# A nanobody interface with ribosomal protein uS17

The starting design is a 126-residue nanobody modelled against small ribosomal subunit protein uS17. All structures and binding changes described here are computed, not measured.

Target: MSEKDENVTETASATATAAERGYRKTRRGYVVSDKMEKTIVVQVEDRVKHALYGKVIRRTSKVKAHDEENSAGIGDLVVIAETRPLSATKNWRLVEILEKAK

Starting design: QVQLVESGGGLVQPGGSLRLSCAASGSISKHRLRGWYRQAPGKQRELVAHIYSSGITDYADSVKGRFTISRDNAKNTVYLQMNSLKPEDTAVYYCNEVDLYKFFDEDGSEDEVYSWGQGTQVTVSS

Computed backbone of the complex, before any changes:
């Protein structure tokens, strides 16, 4: 049954160091919506260095990610990876659930 | 602290098959991305395939349909089944593991996030 875990979409991404070819972006965040079939909304927190003051600030954004098996629920801490667009607004897919809510 | 040991490399004729194994031991993270990279002489190391703890997989375009990554969680071992091998597949193959929890730690060192095996040679020649 190993072949069923092949990426159905054309994805050649990898989590690797910056020097590795094939790297695709990965993000960690909390699921804030799971209302749509096979789609979650993930709130991602990024740390950015403030250009003027040099301090680290936190910025959040929300992205849609594909969840083929509807496995993630609101409040779950997940990892998503960039993939080829699955729709006009869905460029990410769920790849790991790090922590389940409650 | 993860130790990775590759095996299964060798010399094979074009069109042949090999199965690589990568056994993990030591301090093993629950949430990890495990995979295979390869490096041909004079070229940059590139992704071949990887598999998340969830079972989700990714492949490089050049190997899709020919290579299959799989795992045996009881043995902490990841496999790469390589079919229809071509001379272009000749390289040193490295397995690796990424601790996904530590990957997002901005201050983490690459040695804490990434673990690499020593590599196994695959040579495809007539």
């Amino acid at each position: 049954m190993s072949e069923k875990d092949e990426n159905v979409t054309e994805t050649a991404s990898a989590t690797a160091t910056a020097a590795e070819r094939g790297y695709r972006k990965t993000r960690r965040g909390y699921v804030v919506s799971d209302k749509m079939e096979k789609t979650i909304v993930v709130q991602v927190e990024d740390r950015v260095k403030h250009a003027l003051y040099g301090k680290v600030i936190r910025r959040t954004s929300k992205v849609k990610a594909h969840d083929e098996e509807n496995s993630a629920g609101i409040g779950d801490l997940v990892v998503i990876a960039e993939t080829r667009p699955l729709s006009a607004t869905k460029n990410w897919r769920l790849v790991e659930i790090l922590e389940k809510a409650k | 602290q993860v130790q990775l040991v590759e095996s299964g490399g060798g010399l094979v004729q074009p069109g042949g098959s090999l199965r690589l194994s990568c056994a993990a031991s030591g301090s093993i993270s629950k949430h990890r991305l495990r995979g295979w990279y390869r490096q041909a002489p004079g070229k940059q190391r590139e992704l071949v395939a990887h598999i998340y703890s969830s079972g989700i997989t990714d492949y490089a375009d050049s190997v899709k349909g020919r290579f299959t990554i799989s795992r045996d969680n009881a043995k902490n071992t990841v496999y790469l089944q390589m079919n229809s091998l071509k001379p272009e597949d000749t390289a040193v193959y490295y397995c690796n593991e990424v601790d996904l929890y530590k990957f997002f730690d901005e201050d983490g060192s690459e040695d804490e996030v990434y673990s690499w095996g020593q590599g196994t040679q695959v040579t495809v020649s007539s």

Numbering is sequential along each chain, not by an antibody scheme. The binder's CDR2 lies along the target strand carrying R93, V95 and E96, while H31 of CDR1 reaches target E96 and L98. In CDR3, F104 rests against target T26, R27, R28 and V79, and E106 pairs with target R47.

## CDR2 and the target strand

The first variant combines Y52W, S54E and D107F. Y52 contacts target V95, S54 hydrogen-bonds to target V95 and E96, and D107 has no steady partner. Introducing these changes leaves predicted affinity about the same, and they are not kept. In a shifted pose, W52 additionally reaches target T26 and V79, while E54 sits near the like-charged target E96. Broader packing may offset repulsion.

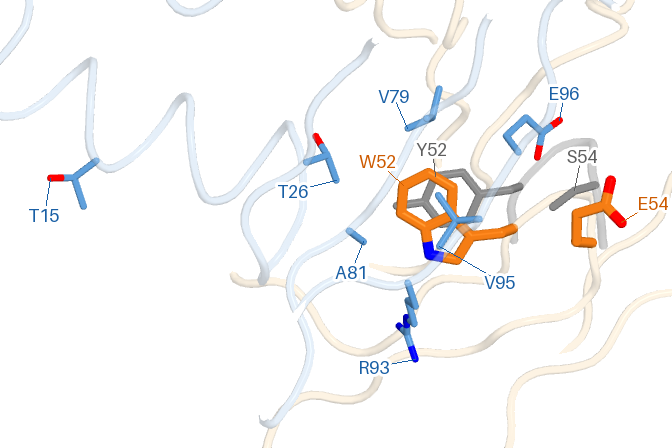
Y52W and S54E near target T26, V79, V95 and E96, with old side chains gray, new ones orange and target residues blue. These views use one predicted model apiece and draw its polar contacts as dashes; some don't hold up in repeat predictions, and the text doesn't count them.

Of the positions changed in L33Y, S53R and Y59H, only S53 has a steady contact, a backbone hydrogen bond to target E96. In this variant, predicted binding is weaker than in the starting design. No reliable pose emerges, so contacts cannot explain the loss.

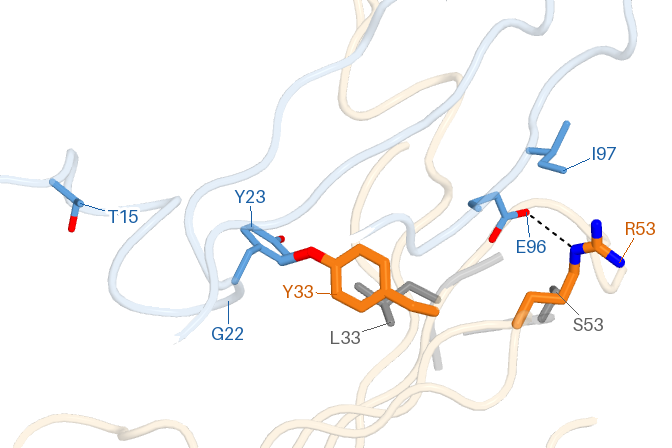
L33Y and S53R with target Y23, E96 and I97.

S54K, L100R and E106W replace the strand-bonding serine, a leucine against target E96 and the glutamate paired with target R47. If they are applied, binding is expected to drop. The pose is uncertain, though disturbing several contacts at once is a plausible cause.

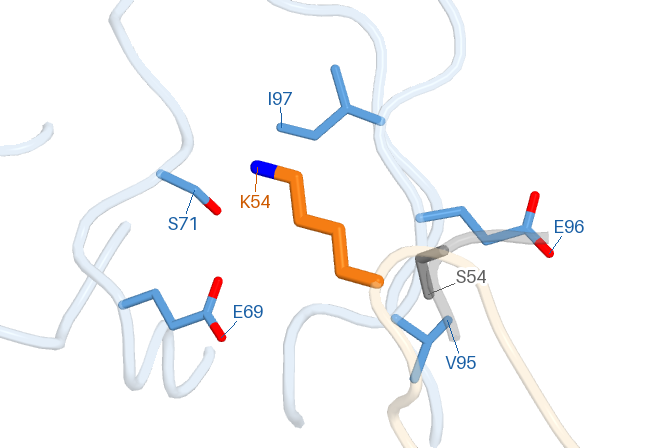
S54K with target V95, E96 and I97.

I56V, T57S and Y114V alter a contact with target V95 and glancing approaches to target R93 (from T57) and T15 and A16 (from Y114). Following these changes, the target is predicted to be bound better, making this the best design so far. The pose shifts: V56 still meets target V95, the S57 backbone hydrogen-bonds to target R93, and binder N96 bonds to target Y23. Smaller side chains may let CDR2 settle against the strand.

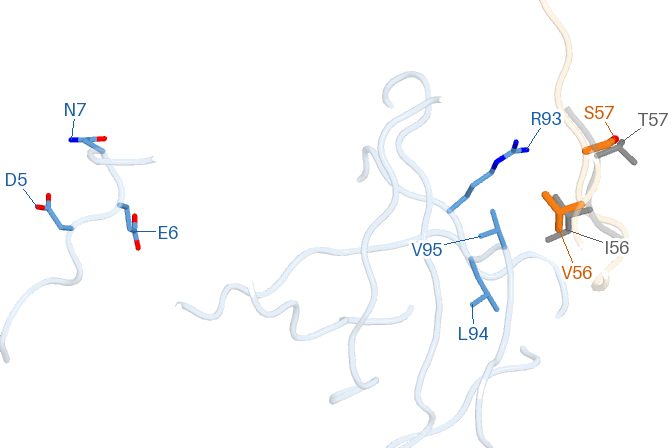
I56V and T57S with target R93, L94 and V95.

## CDR3 packing and the end of CDR2

F103L, E106P and D107Y are added to that design. F103 grazes target T26, E106 forms a salt bridge with target R47, and D107 lacks a partner. With these changes, modelled recognition improves, and all are carried forward. L103 meets target Y23, P106 lies against target R47 and V56, and Y107 brushes target V56. The new packing may outweigh the lost salt bridge and the loss of other contacts with target G22, Y23 and R24.

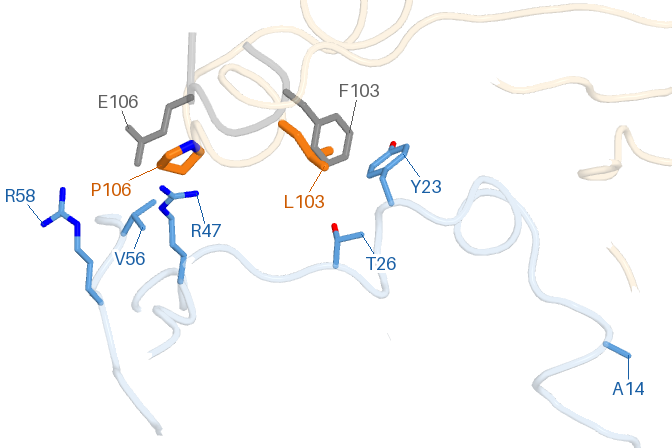
E106P and F103L with target Y23, T26, R47 and V56.

D58F, V98I and L103M change an aspartate paired with target R93 and two residues touching target Y23, V98 only lightly. Together they make the binder less sticky in the model. F58 contacts target R24, A81 and V95, M103 stays on target Y23, and I98 has no steady partner. The added packing brings no net benefit, and the cause is unresolved.

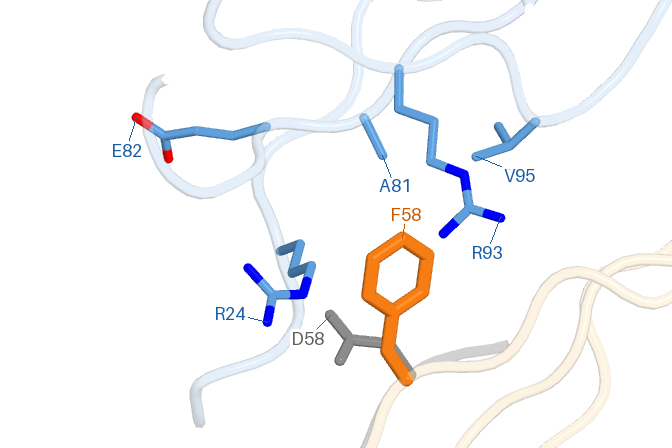
D58F with target R24, A81, R93 and V95.

## Contacts around target E96 and Y23

H31L and S54V replace two residues that hydrogen-bond to target E96. H31 also contacts target L98, and S54 the target V95 backbone. Introducing the pair sharply lowers predicted affinity relative to the best design so far. No dependable pose results, possibly because neither new side chain can hydrogen-bond.

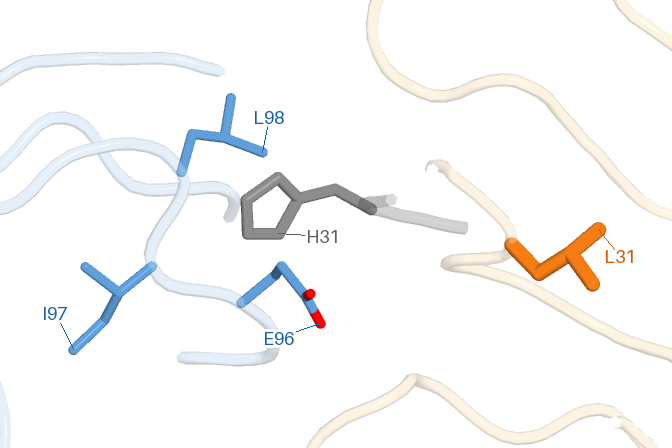
H31L laid onto the earlier design's pose, with target E96, I97 and L98.

S54V is next paired with L103R, which replaces the leucine on target Y23. In this variant, computed binding is far weaker, again without a settled pose. The shared loss of the S54 hydroxyl is a plausible cause, but is not isolated.

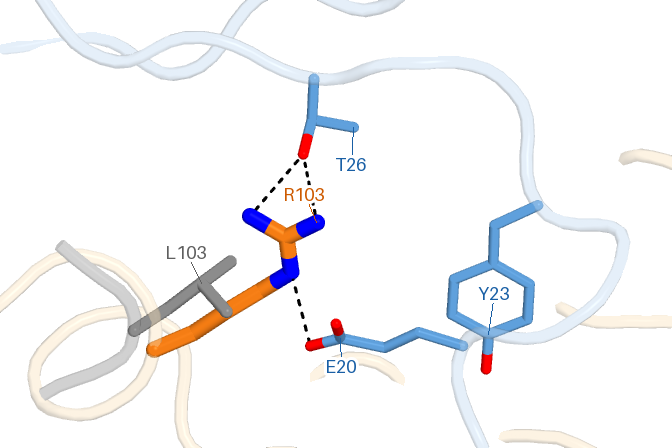
L103R with target E20, Y23 and T26.

S53N, D58G and V98I alter a hydrogen bond to target E96, the salt bridge to target R93 and a light touch on target Y23. If they are applied, predicted binding falls steeply. N53 only grazes target E96, and G58 and I98 lack steady contacts. The shifted pose also loses the H31 bond to target E96 and the F104 contact with target V79, which may matter more than new contacts with target L98 and R28.

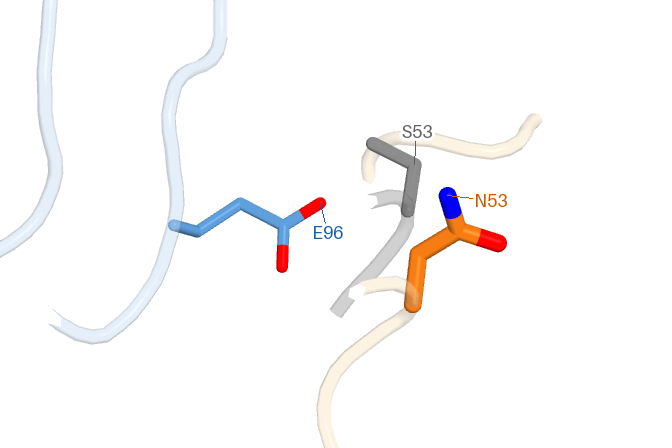
S53N beside target E96.

S54Y, S57P and E110R each replace a hydrogen-bonding residue: S54 bonds to target V95 and E96, S57 to target R93, and E110 to target Y23. Following these changes, the target is expected to be bound far worse. With no trustworthy pose, tyrosine's bulk, proline's missing backbone NH and the charge reversal all remain possible causes.

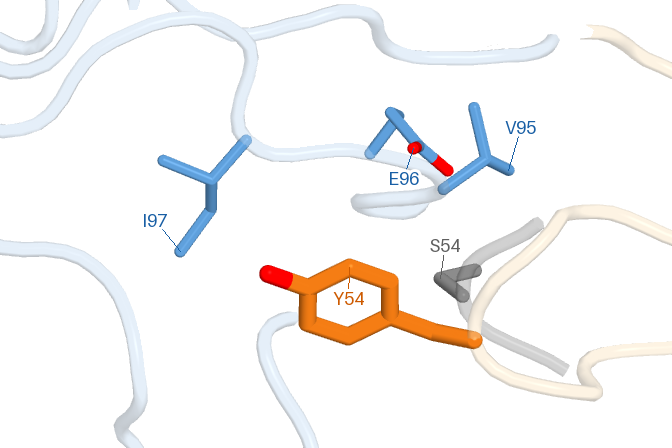
S54Y laid onto the earlier design's pose, with target V95, E96 and I97.

Y101F and E110W change a tyrosine that contacts target L98 and bonds to its backbone, and the glutamate bonded to target Y23. Should both be made, predicted recognition deteriorates. F101 lies against target L98 and E99, and W110 against target E20. This packing apparently fails to repay the lost hydrogen bonds.

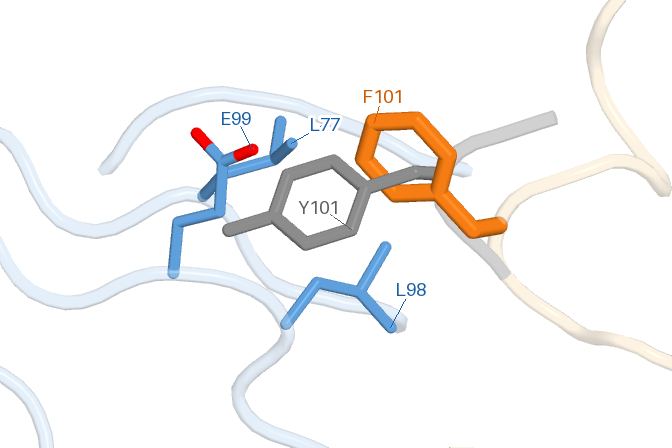
Y101F with target L77, L98 and E99.

Y52L and L103Y replace the residues resting on target V95 and Y23, respectively. They render the modelled binder far less sticky. No clear pose is available to show which change is responsible.

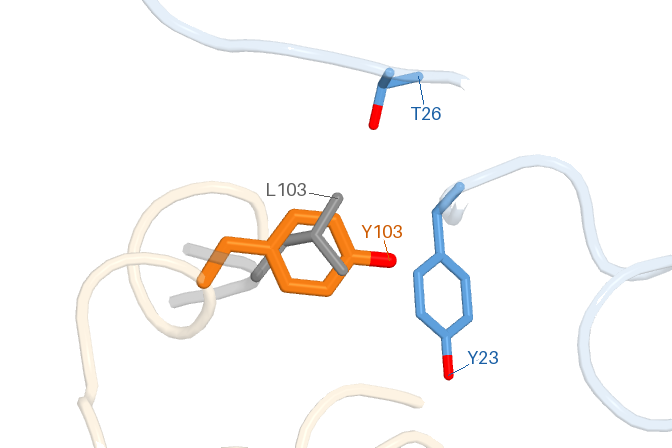
L103Y laid onto the earlier design's pose, with target Y23 and T26.

## The target's arginines and the interface rim

D58G and V113I change the partner of target R93 and a valine without steady contacts. Introducing them raises predicted affinity, and both are kept. G58 only brushes target R93, and I113 target R24, so the contacts do not explain the gain. The salt bridge appears dispensable, suggesting that its loss alone does not account for the earlier setbacks involving position 58.

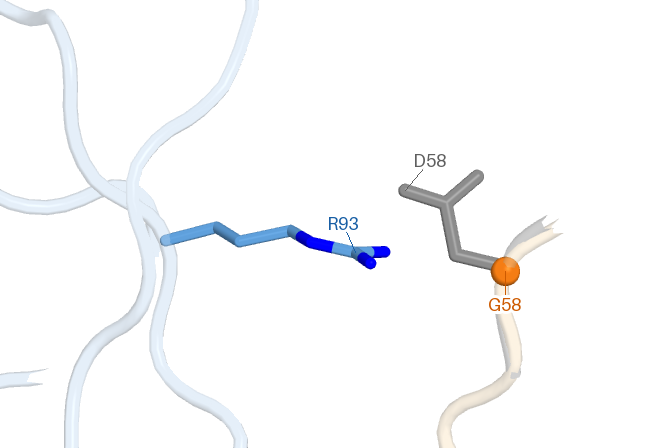
D58G beside target R93, with the old binder laid onto the new pose.

S53N and F104Q alter the serine bonded to target E96 and the ring covering target T26, R27, R28 and V79. In this variant, predicted binding is far weaker than in the best design so far. N53 bonds to target E96 through its backbone. Q104 retains target R27 and R28 and bonds to the target backbone at R28 and E45, but leaves T26 and V79. Polar bonds may substitute poorly for aromatic packing, although S53N could also contribute.

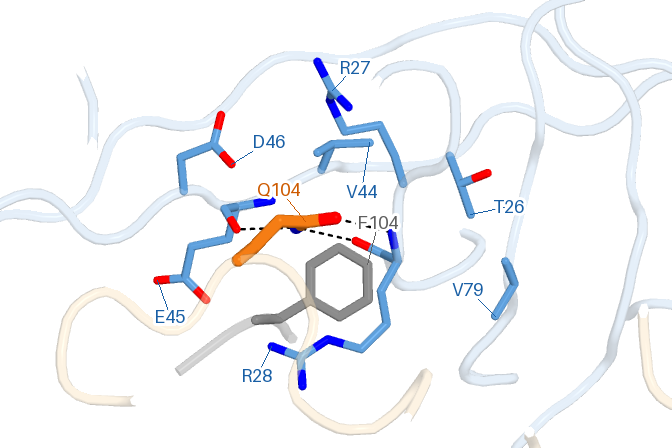
F104Q with target T26, R27, R28, E45 and V79.

S53E and E110D change the same serine and a glutamate that bonds to target Y23 and pairs with target R24, near target E20. If they are applied, computed binding drops sharply. In a shifted pose, E53 faces target E96, while D110 loses both partners but stays near target E20. Repulsion and aspartate's shorter reach are likely reasons.

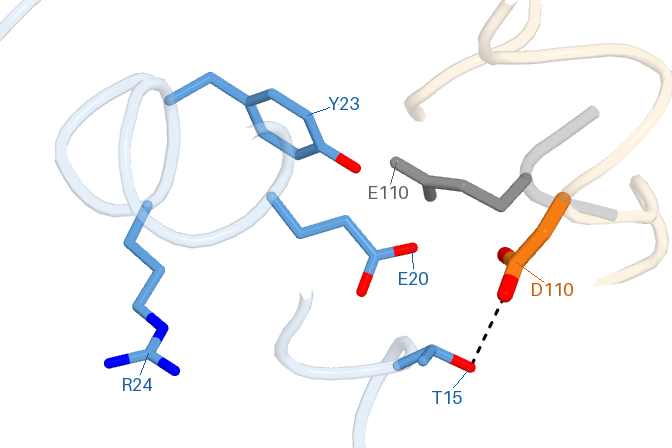
E110D with target E20, Y23 and R24.

R32N and G108A replace an arginine that skims target E96 and a glycine with no steady contact. Following these changes, the target is predicted to be bound better, and both are kept. Neither new residue steadily touches the target, and Y101 loses its contacts with target L98, leaving the gain unexplained.

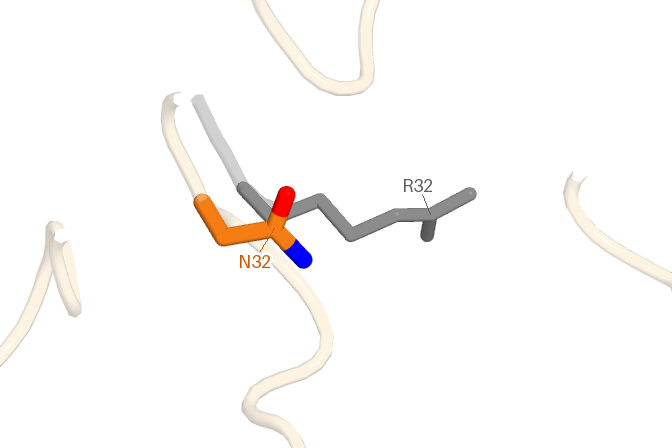
R32N, with no target residue close enough to be drawn.

## The whole interface

The best design overall carries R32N, I56V, T57S, D58G, F103L, E106P, D107Y, G108A, V113I and Y114V. Its predicted binding is far better than that of the starting design, with moderate confidence in the modelled interface.

Final design: QVQLVESGGGLVQPGGSLRLSCAASGSISKHNLRGWYRQAPGKQRELVAHIYSSGVSGYADSVKGRFTISRDNAKNTVYLQMNSLKPEDTAVYYCNEVDLYKLFDPYASEDEIVSWGQGTQVTVSS

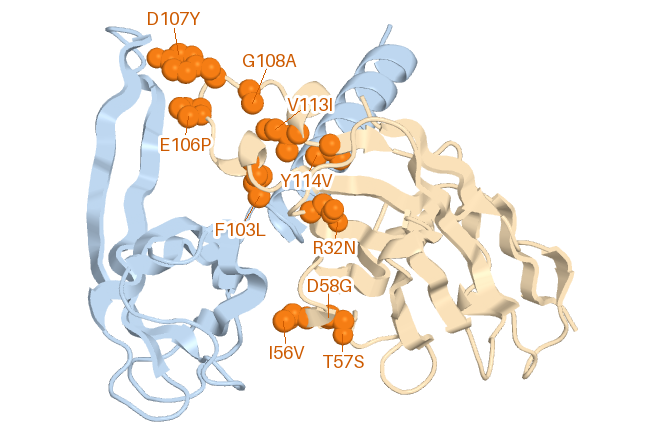
The final complex, with the target pale blue, the binder pale orange and side chains that differ from the start as orange spheres.

The predictions favor a binder that meets target E96 and the neighbouring backbone with hydrogen bonds from H31 and the small polar S53 and S54. Beside them, an aromatic residue at 52 and a compact valine at 56 cover target V95, and the S57 backbone bonds to target R93. In CDR3, they favor aromatic F104 across target T26 to R28 and V79, nonpolar L103 on target Y23, P106 against target R47, and a glutamate at 110 long enough to reach target Y23 and R24.

Because the changes come in groups, individual preferences remain inferences. On that basis, the predictions disfavor enlarging S53, especially with an acid facing target E96, placing hydrophobic or basic residues at 54, making 104 polar, and trading the hydrogen bonds at 31 or 110 for hydrophobic bulk.